Side-chain replacements in a minibinder against 3-hydroxyacyl-ACP dehydratase

The target was 3-hydroxyacyl-ACP dehydratase from Desulfovibrionales, an enzyme of fatty acid synthesis.

Target sequence: MRLPQPARILLPHQPPMVCIDRLLEAGEDRGLCEVRLVEGHTLLDAKGRLEPCGFVELAAQSVAALKGWERVRRGLPLPLGFLVGVQDFVCSGAARVGDTLRIETVSLGAFEGFGVVRAHITRGETVLAQGRIKLYAPSGAEEE

Starting 79-residue binder: MSSMRKFVRRKLEHYGEVVIRVVMRKYGLSEEEAIEALIEYGEKYMLSVTSFFGPKATEEEVEKVIDLIDDFIKEWKKR

The two are predicted to dock like this:
């Protein structure tokens, strides 16, 4: 099984709540996802703009897709995980309908089911958002 | 309604059944009250505590997450 893969097979979400398109790259502690903000995308407002909370959701789903990939390639069920914290999340640019975004996530550490991940979201070479998110996996999947 | 509130409401509609039930039971809140408390939490902290509660999450698993926001819900309830 090789990358890239559609995010819909890596996430427990169902349309319209699958908000990223694909996982492009996966390393031991790093992932790269992509989304094209098509018209009608769930995270866009009525004027076609991505709100700051939308960047957080893209980051969270990107971590979930990376964790899903690690399970799917081993023939295992998708894991459960919860977004339980956001820290120092800065939105320095704007995204709109028609934009293609890349979401890079890097694990900063894990302990007892909690994980901290740094996210960077770009359009081309422009950084639009970055910050840290905290996740919780009650089954202990983060420690695998 | 702010975009954050609208987003949290959408997440609750799709994935919130278990988390809403746990909040109702644990704090003695109506469904409407549980939803509003969770929306206000998400708005205040830019968090979707309602994040990815998949249909397979048990009440026990969800309760562990809700414990992280216990103080917020108790203070909300005092209003």

The target's site comprised a largely hydrophobic strand (G81 to V86), a helix bearing E57, A60 and A64, and a loop bearing H13 and M17. All structures and outcomes here were computed, not measured. Each mutant was built on the baseline, the best design so far. Replaced residues belonged to the binder, and their contact partners to the target.

1. The first mutant was S51L/F53L/G54W/V65N. S51 had grazed target F82, V65 had rested on F82 and Y136, and the others had lacked steady contacts. With these replacements, the binder was predicted to underperform the baseline. No reliable pose emerged; polar asparagine may have suited the aromatic patch poorly.

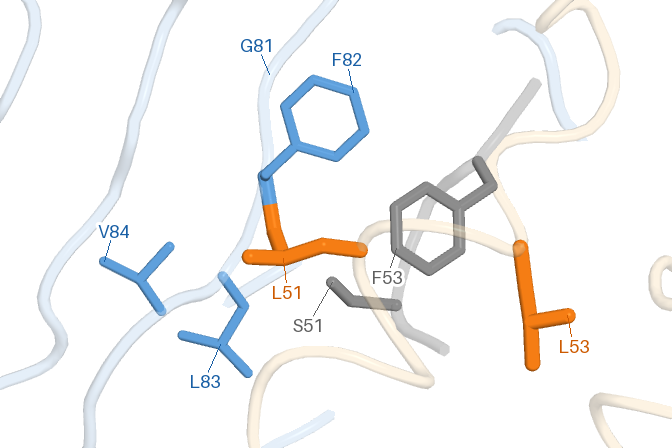
F53L/S51L near target G81 to V84, with old side chains gray, new ones orange and target residues blue. Each close-up shows one of several predicted models, with close polar atoms joined by dashes; the text counts only contacts that most of the models share.

2. Before L47V/S51H/F52L, L47 had covered target V84 to V86, S51 had grazed F82, and F52 had touched H13. The set was a predicted upgrade and became the baseline. H51 met target L80 and F82, L52 reached A60 and A64, and binder residues 52 to 54 formed backbone hydrogen bonds with target G81 and P79. Leucine perhaps let the strands pair.

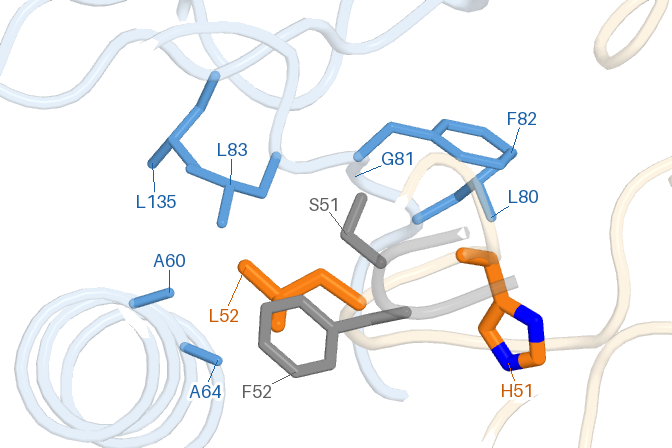
F52L/S51H near target A60, A64, L80 and F82.

3. M4E/M46G/H51E/L52F changed residues touching target C53, P52, L80 and A60, respectively. So modified, the binder was expected to bind less readily. Its placement was uncertain, possibly because two glutamates faced largely nonpolar partners.

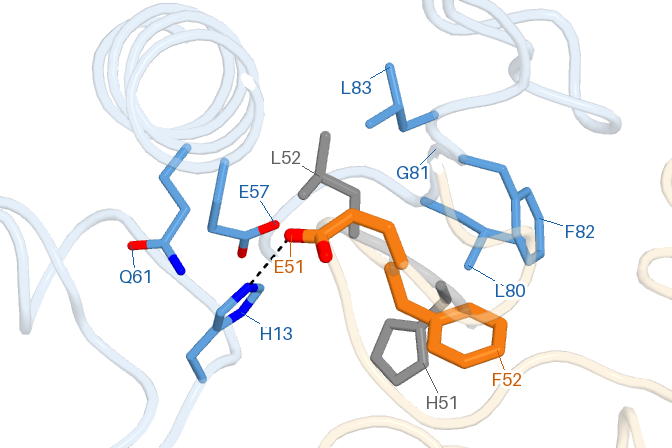
L52F/H51E near target H13, E57 and L80 to L83.

4. K11L/M46I/V62M/V65T replaced a lysine salt-bridged to target E57, a methionine on P52 and two valines near F82. As long as these were included, the binder fell far below the baseline in prediction. No dependable pose resulted; leucine's inability to form the salt bridge may have contributed.

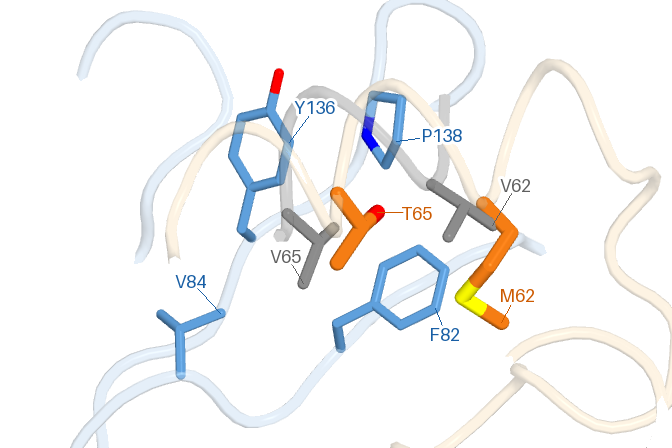
V65T/V62M near target F82, V84 and Y136.

5. Before Y15L/F53Y/E61D, Y15 had hydrogen-bonded to the backbone of target Q14, F53 had touched A64, and E61 had touched L80. With these in place, predicted binding roughly matched the baseline, which was retained. L15 lost target Q14 and M17, while Y53 gained a hydrogen bond to E142, so the changes may have offset each other.

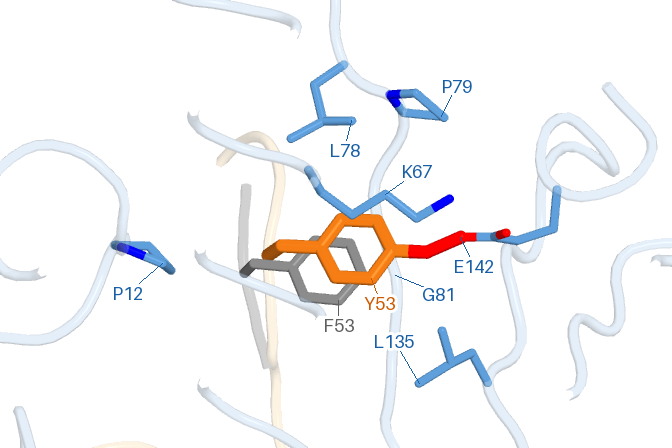
F53Y near target K67, L78 and E142.

6. F7Y/V47I/A57W enlarged residues lying against target L43, L83 and L80, respectively. This amounted to a predicted downgrade. Y7 hydrogen-bonded to target E57, but binder G54, E61 and L68 each lost a contact, suggesting that the added bulk shifted the binder.

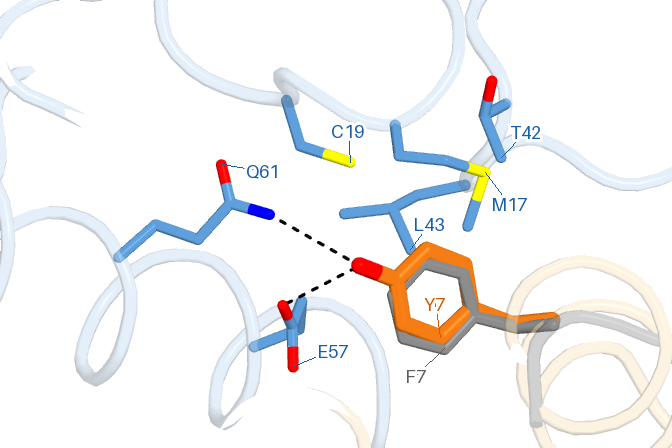
F7Y near target M17, L43 and E57.

7. Before L52Y/P55Y/L68W, L52 had paired with target G81, P55 had skimmed L80, and L68 had covered V84, F114 and Y136. This mutant was modelled as binding less readily. Both tyrosines made new hydrogen bonds, but Y52 lost the backbone pairing and W68 kept only target V84, losses that probably outweighed the gains.

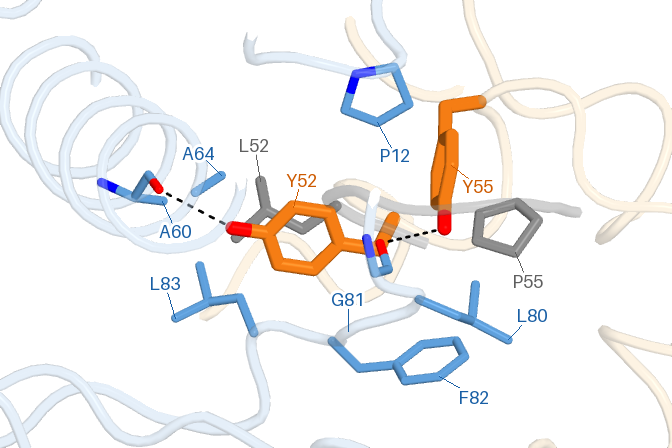
L52Y/P55Y near target P12, A60, P79 and G81.

8. R10I/V49I/T50S/V62W replaced an arginine on target M17 and three residues only brushing F82 or L83. With this set included, the binder was predicted to outbind the baseline by a wide margin, and succeeded it. S50 formed a backbone hydrogen bond with target L83, W62 settled on F82, and I10 kept M17. Strand pairing and aromatic packing plausibly helped, although neither was tested alone.

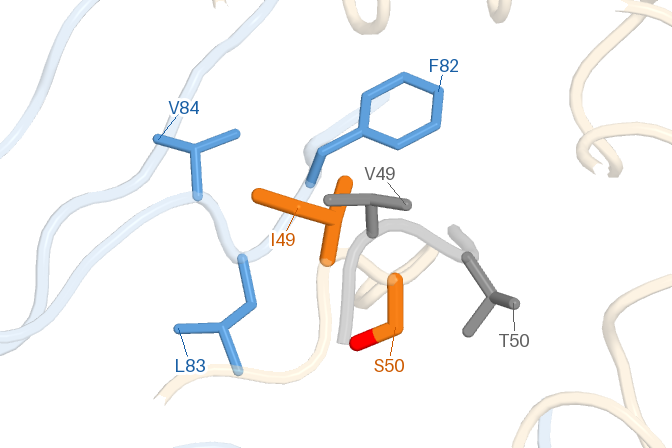
T50S/V49I near target F82, L83 and V84.

9. Among the residues changed in V19F/G42A/M46G, only M46 had lightly touched the target, at V86. With these in place, the binder outperformed the baseline in prediction and was carried forward. None of the new residues made firm contact, leaving the gain without a direct explanation, although binder F7 gained target M17 and binder V47 gained target V86.

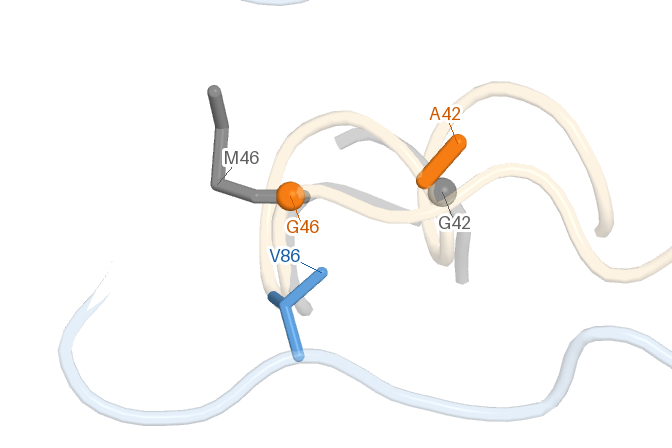
M46G/G42A near target V86.

10. Before M4F/I49Y/L52F, M4 had touched target C53, I49 had touched V84, and L52 had sat among A60, A64, F82 and L83. The set was a large predicted downgrade. The binder could not be placed reliably; three added rings may have crowded the interface.

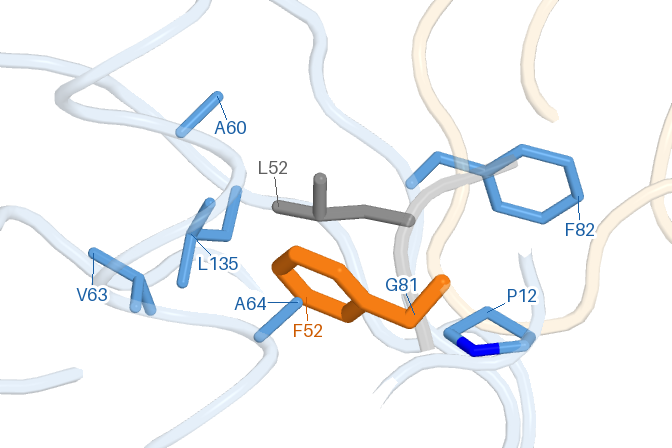
L52F overlaid on the baseline pose, near target A60, A64 and F82.

11. Before S48D/I49L/S50I, S48 had grazed target L83, I49 had touched V84, and S50 had paired with the L83 backbone. This mutant was expected to bind far less readily. No convincing pose appeared, possibly because bulky isoleucine at position 50 hindered the strands' approach.

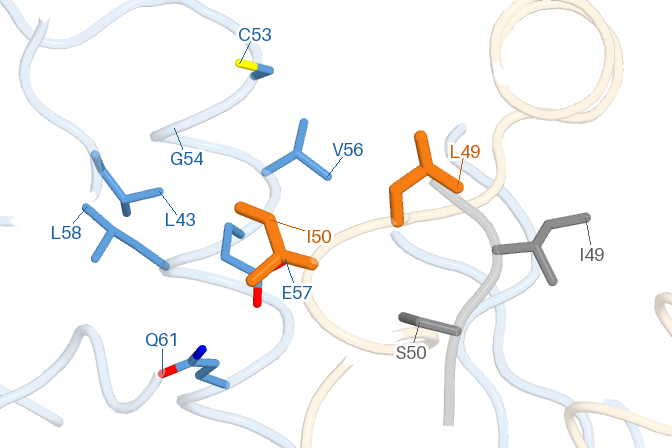
S50I/I49L overlaid on the baseline pose, with target C53, V56, E57 and Q61.

12. H14Y/F53N/G54W/E61V altered H14 on target M17, F53 among A64, K67, L78 and L135, and two residues beside L80. As long as it carried these, the binder trailed the baseline badly in prediction. Its pose was unresolved; asparagine probably could not reproduce the phenyl ring's broad packing.

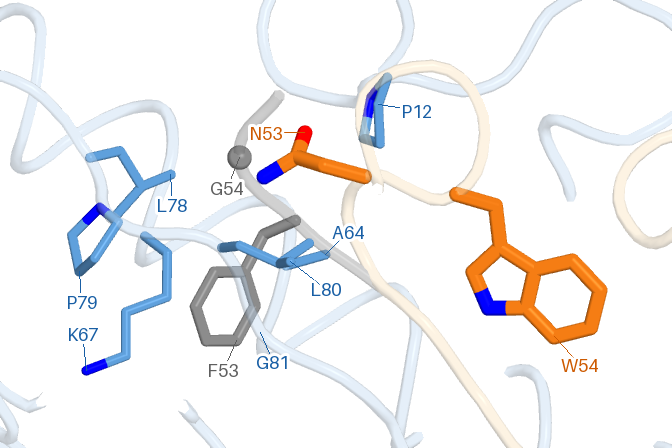
F53N/G54W overlaid on the baseline pose, near target A64, K67 and L78.

13. Before M4Y/I49V/V65W/L68V, M4 had met target C53, while the other three had shared V84, F82, F114 and Y136. With these in place, predicted binding dropped far below the baseline. No trustworthy pose emerged; redistributing bulk along the binder's third helix may have spoiled its fit.

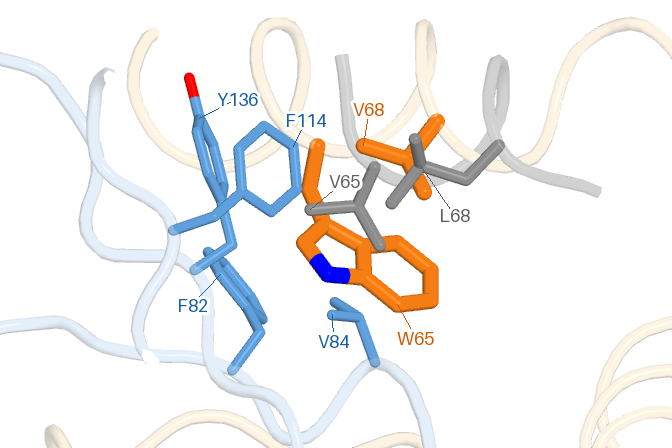
V65W/L68V near target F82, V84, F114 and Y136.

14. Before S50A/H51I/P55I, S50 had paired with target L83, H51 had touched P12 and L80, and P55 had touched L80. This was a steep downgrade in computed binding. Without a reliable pose, the contacts offered no explanation.

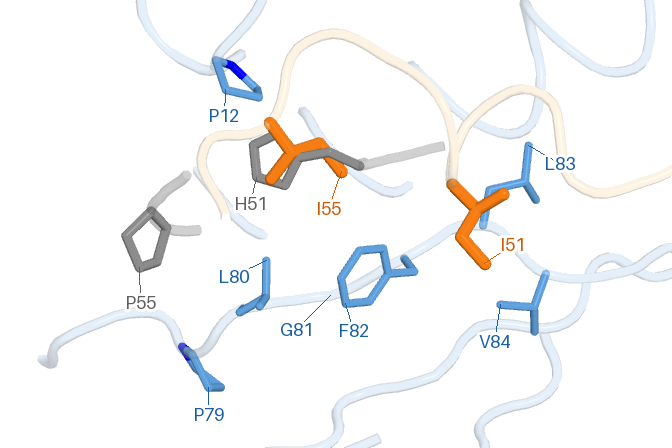
H51I/P55I overlaid on the baseline pose, near target P12, L80 and F82.

15. G46L/S48F/L52F/F53M changed two lightly engaged loop residues and two strand residues lying against target A64. So altered, the binder was predicted to bind much less readily. Backbone bonds to target G81 survived, but F52 lost A60 and L83, and M53 lost L78, L80 and L135. Strand pairing apparently needed well-fitted side chains too.

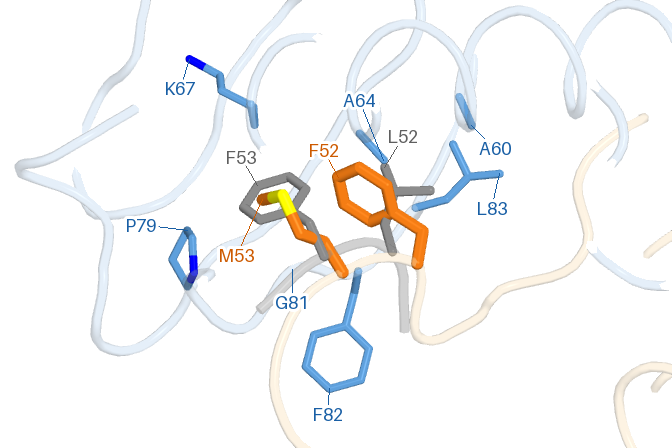
L52F/F53M near target A60, A64, K67 and G81.

16. H51A/P55V/A57M replaced three residues that had all leaned on target L80. As long as these were present, modelled binding lagged far behind the baseline. Placement was uncertain, perhaps because packing around that leucine had been disturbed.

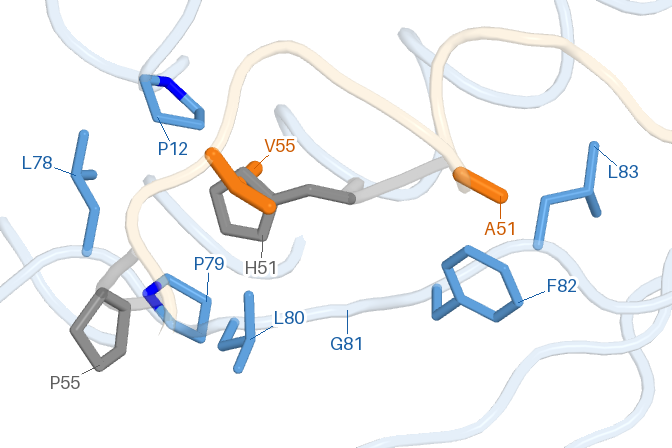
H51A/P55V near target P12, L80 and F82.

17. Before I10E/Y15D/E61L, I10 and Y15 had covered target M17, Y15 had also bonded to Q14, and E61 had touched L80. With these in place, the binder was predicted to underperform greatly. L61 kept target L80, but E10 and D15 only skimmed M17 and the Q14 bond vanished. Carboxylates were probably poor partners for methionine.

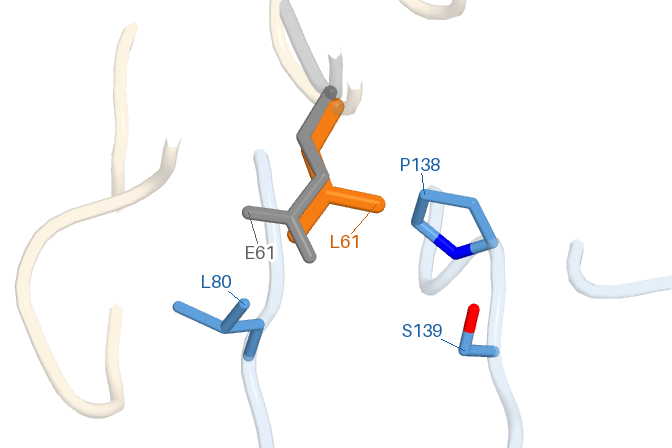
E61L near target L80, P138 and S139.

18. M4Y/L52Y/P55G changed residues resting on target C53, A64 and L80, respectively. The set was a major predicted downgrade. Y52 hydrogen-bonded to target E57 but left A64 and F82, while G55 hardly reached L80. The new polar bond seemingly did not repay the lost packing.

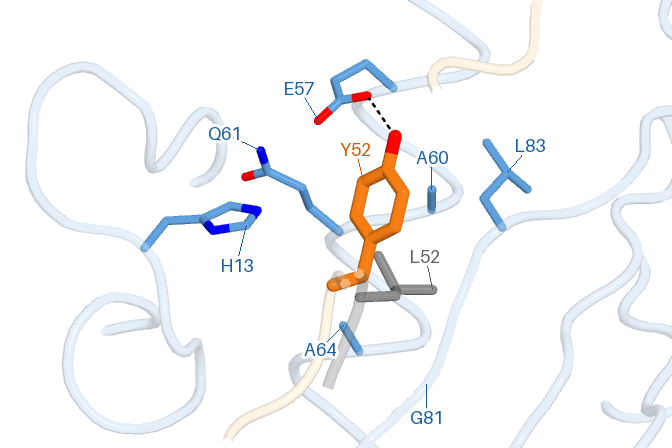
L52Y near target E57, A60, Q61 and L83.

19. Before H14A/G46S/F53M, H14 had touched target M17, G46 had grazed V56 and V86, and F53 had reached L78, L80 and L135. This mutant was expected to bind far less readily. M53 lost those leucines, and binder positions 7, 10 and 14 loosened from target M17, so thinner packing in both regions was a likely cause.

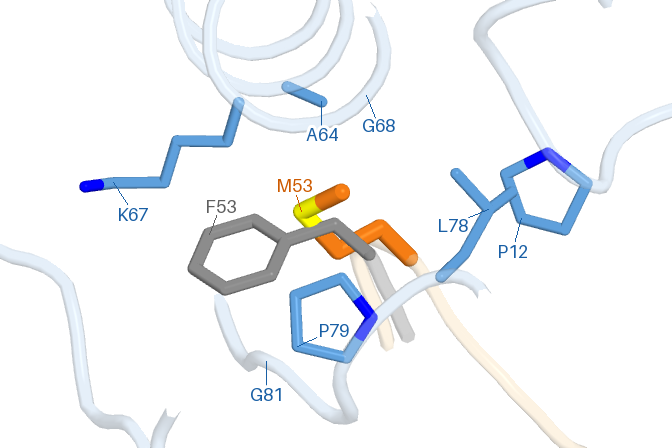
F53M near target A64, K67, L78 and P79.

The best design was mutant 9, which combined L47V/S51H/F52L, R10I/V49I/T50S/V62W and V19F/G42A/M46G. It was predicted to bind far better than the start, with a confidently modelled interface.

Final sequence: MSSMRKFVRIKLEHYGEVFIRVVMRKYGLSEEEAIEALIEYAEKYGVSISHLFGPKATEEEWEKVIDLIDDFIKEWKKR

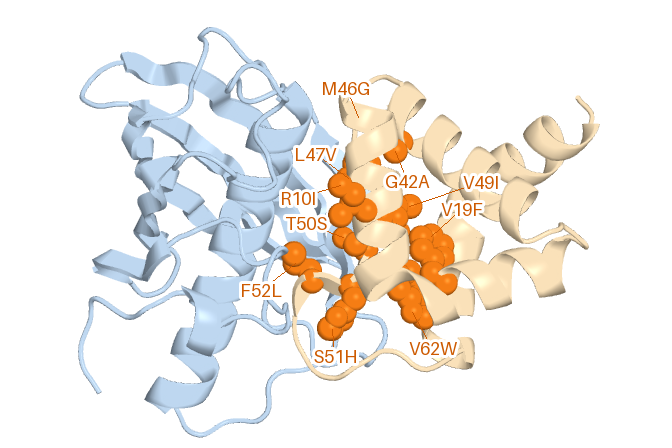
The final complex, with the target pale blue, the binder pale orange and side chains differing from the start as orange spheres.

The predictions favored a short binder strand whose backbone paired with target L83 through S50, and with target G81 through L52 and F53. Its preferred side chains were a small serine at 50, histidine at 51, leucine at 52 and an aromatic ring at 53, where tyrosine also appeared tolerable. On one flank, binder F7, I10, H14 and Y15 surrounded target M17, while binder K11 supplied a positive charge for target E57. On the other, hydrophobic binder V47, I49, W62, V65 and L68 covered target F82 to V86, F114 and Y136.

The predictions disfavored mutants with aromatics at binder position 52, no ring at 53, acids facing target M17, or polar or very bulky residues at 65, and extra hydrogen bonds gave no net gain when they cost packing. Because replacements always came in groups, each single-position preference remained an inference.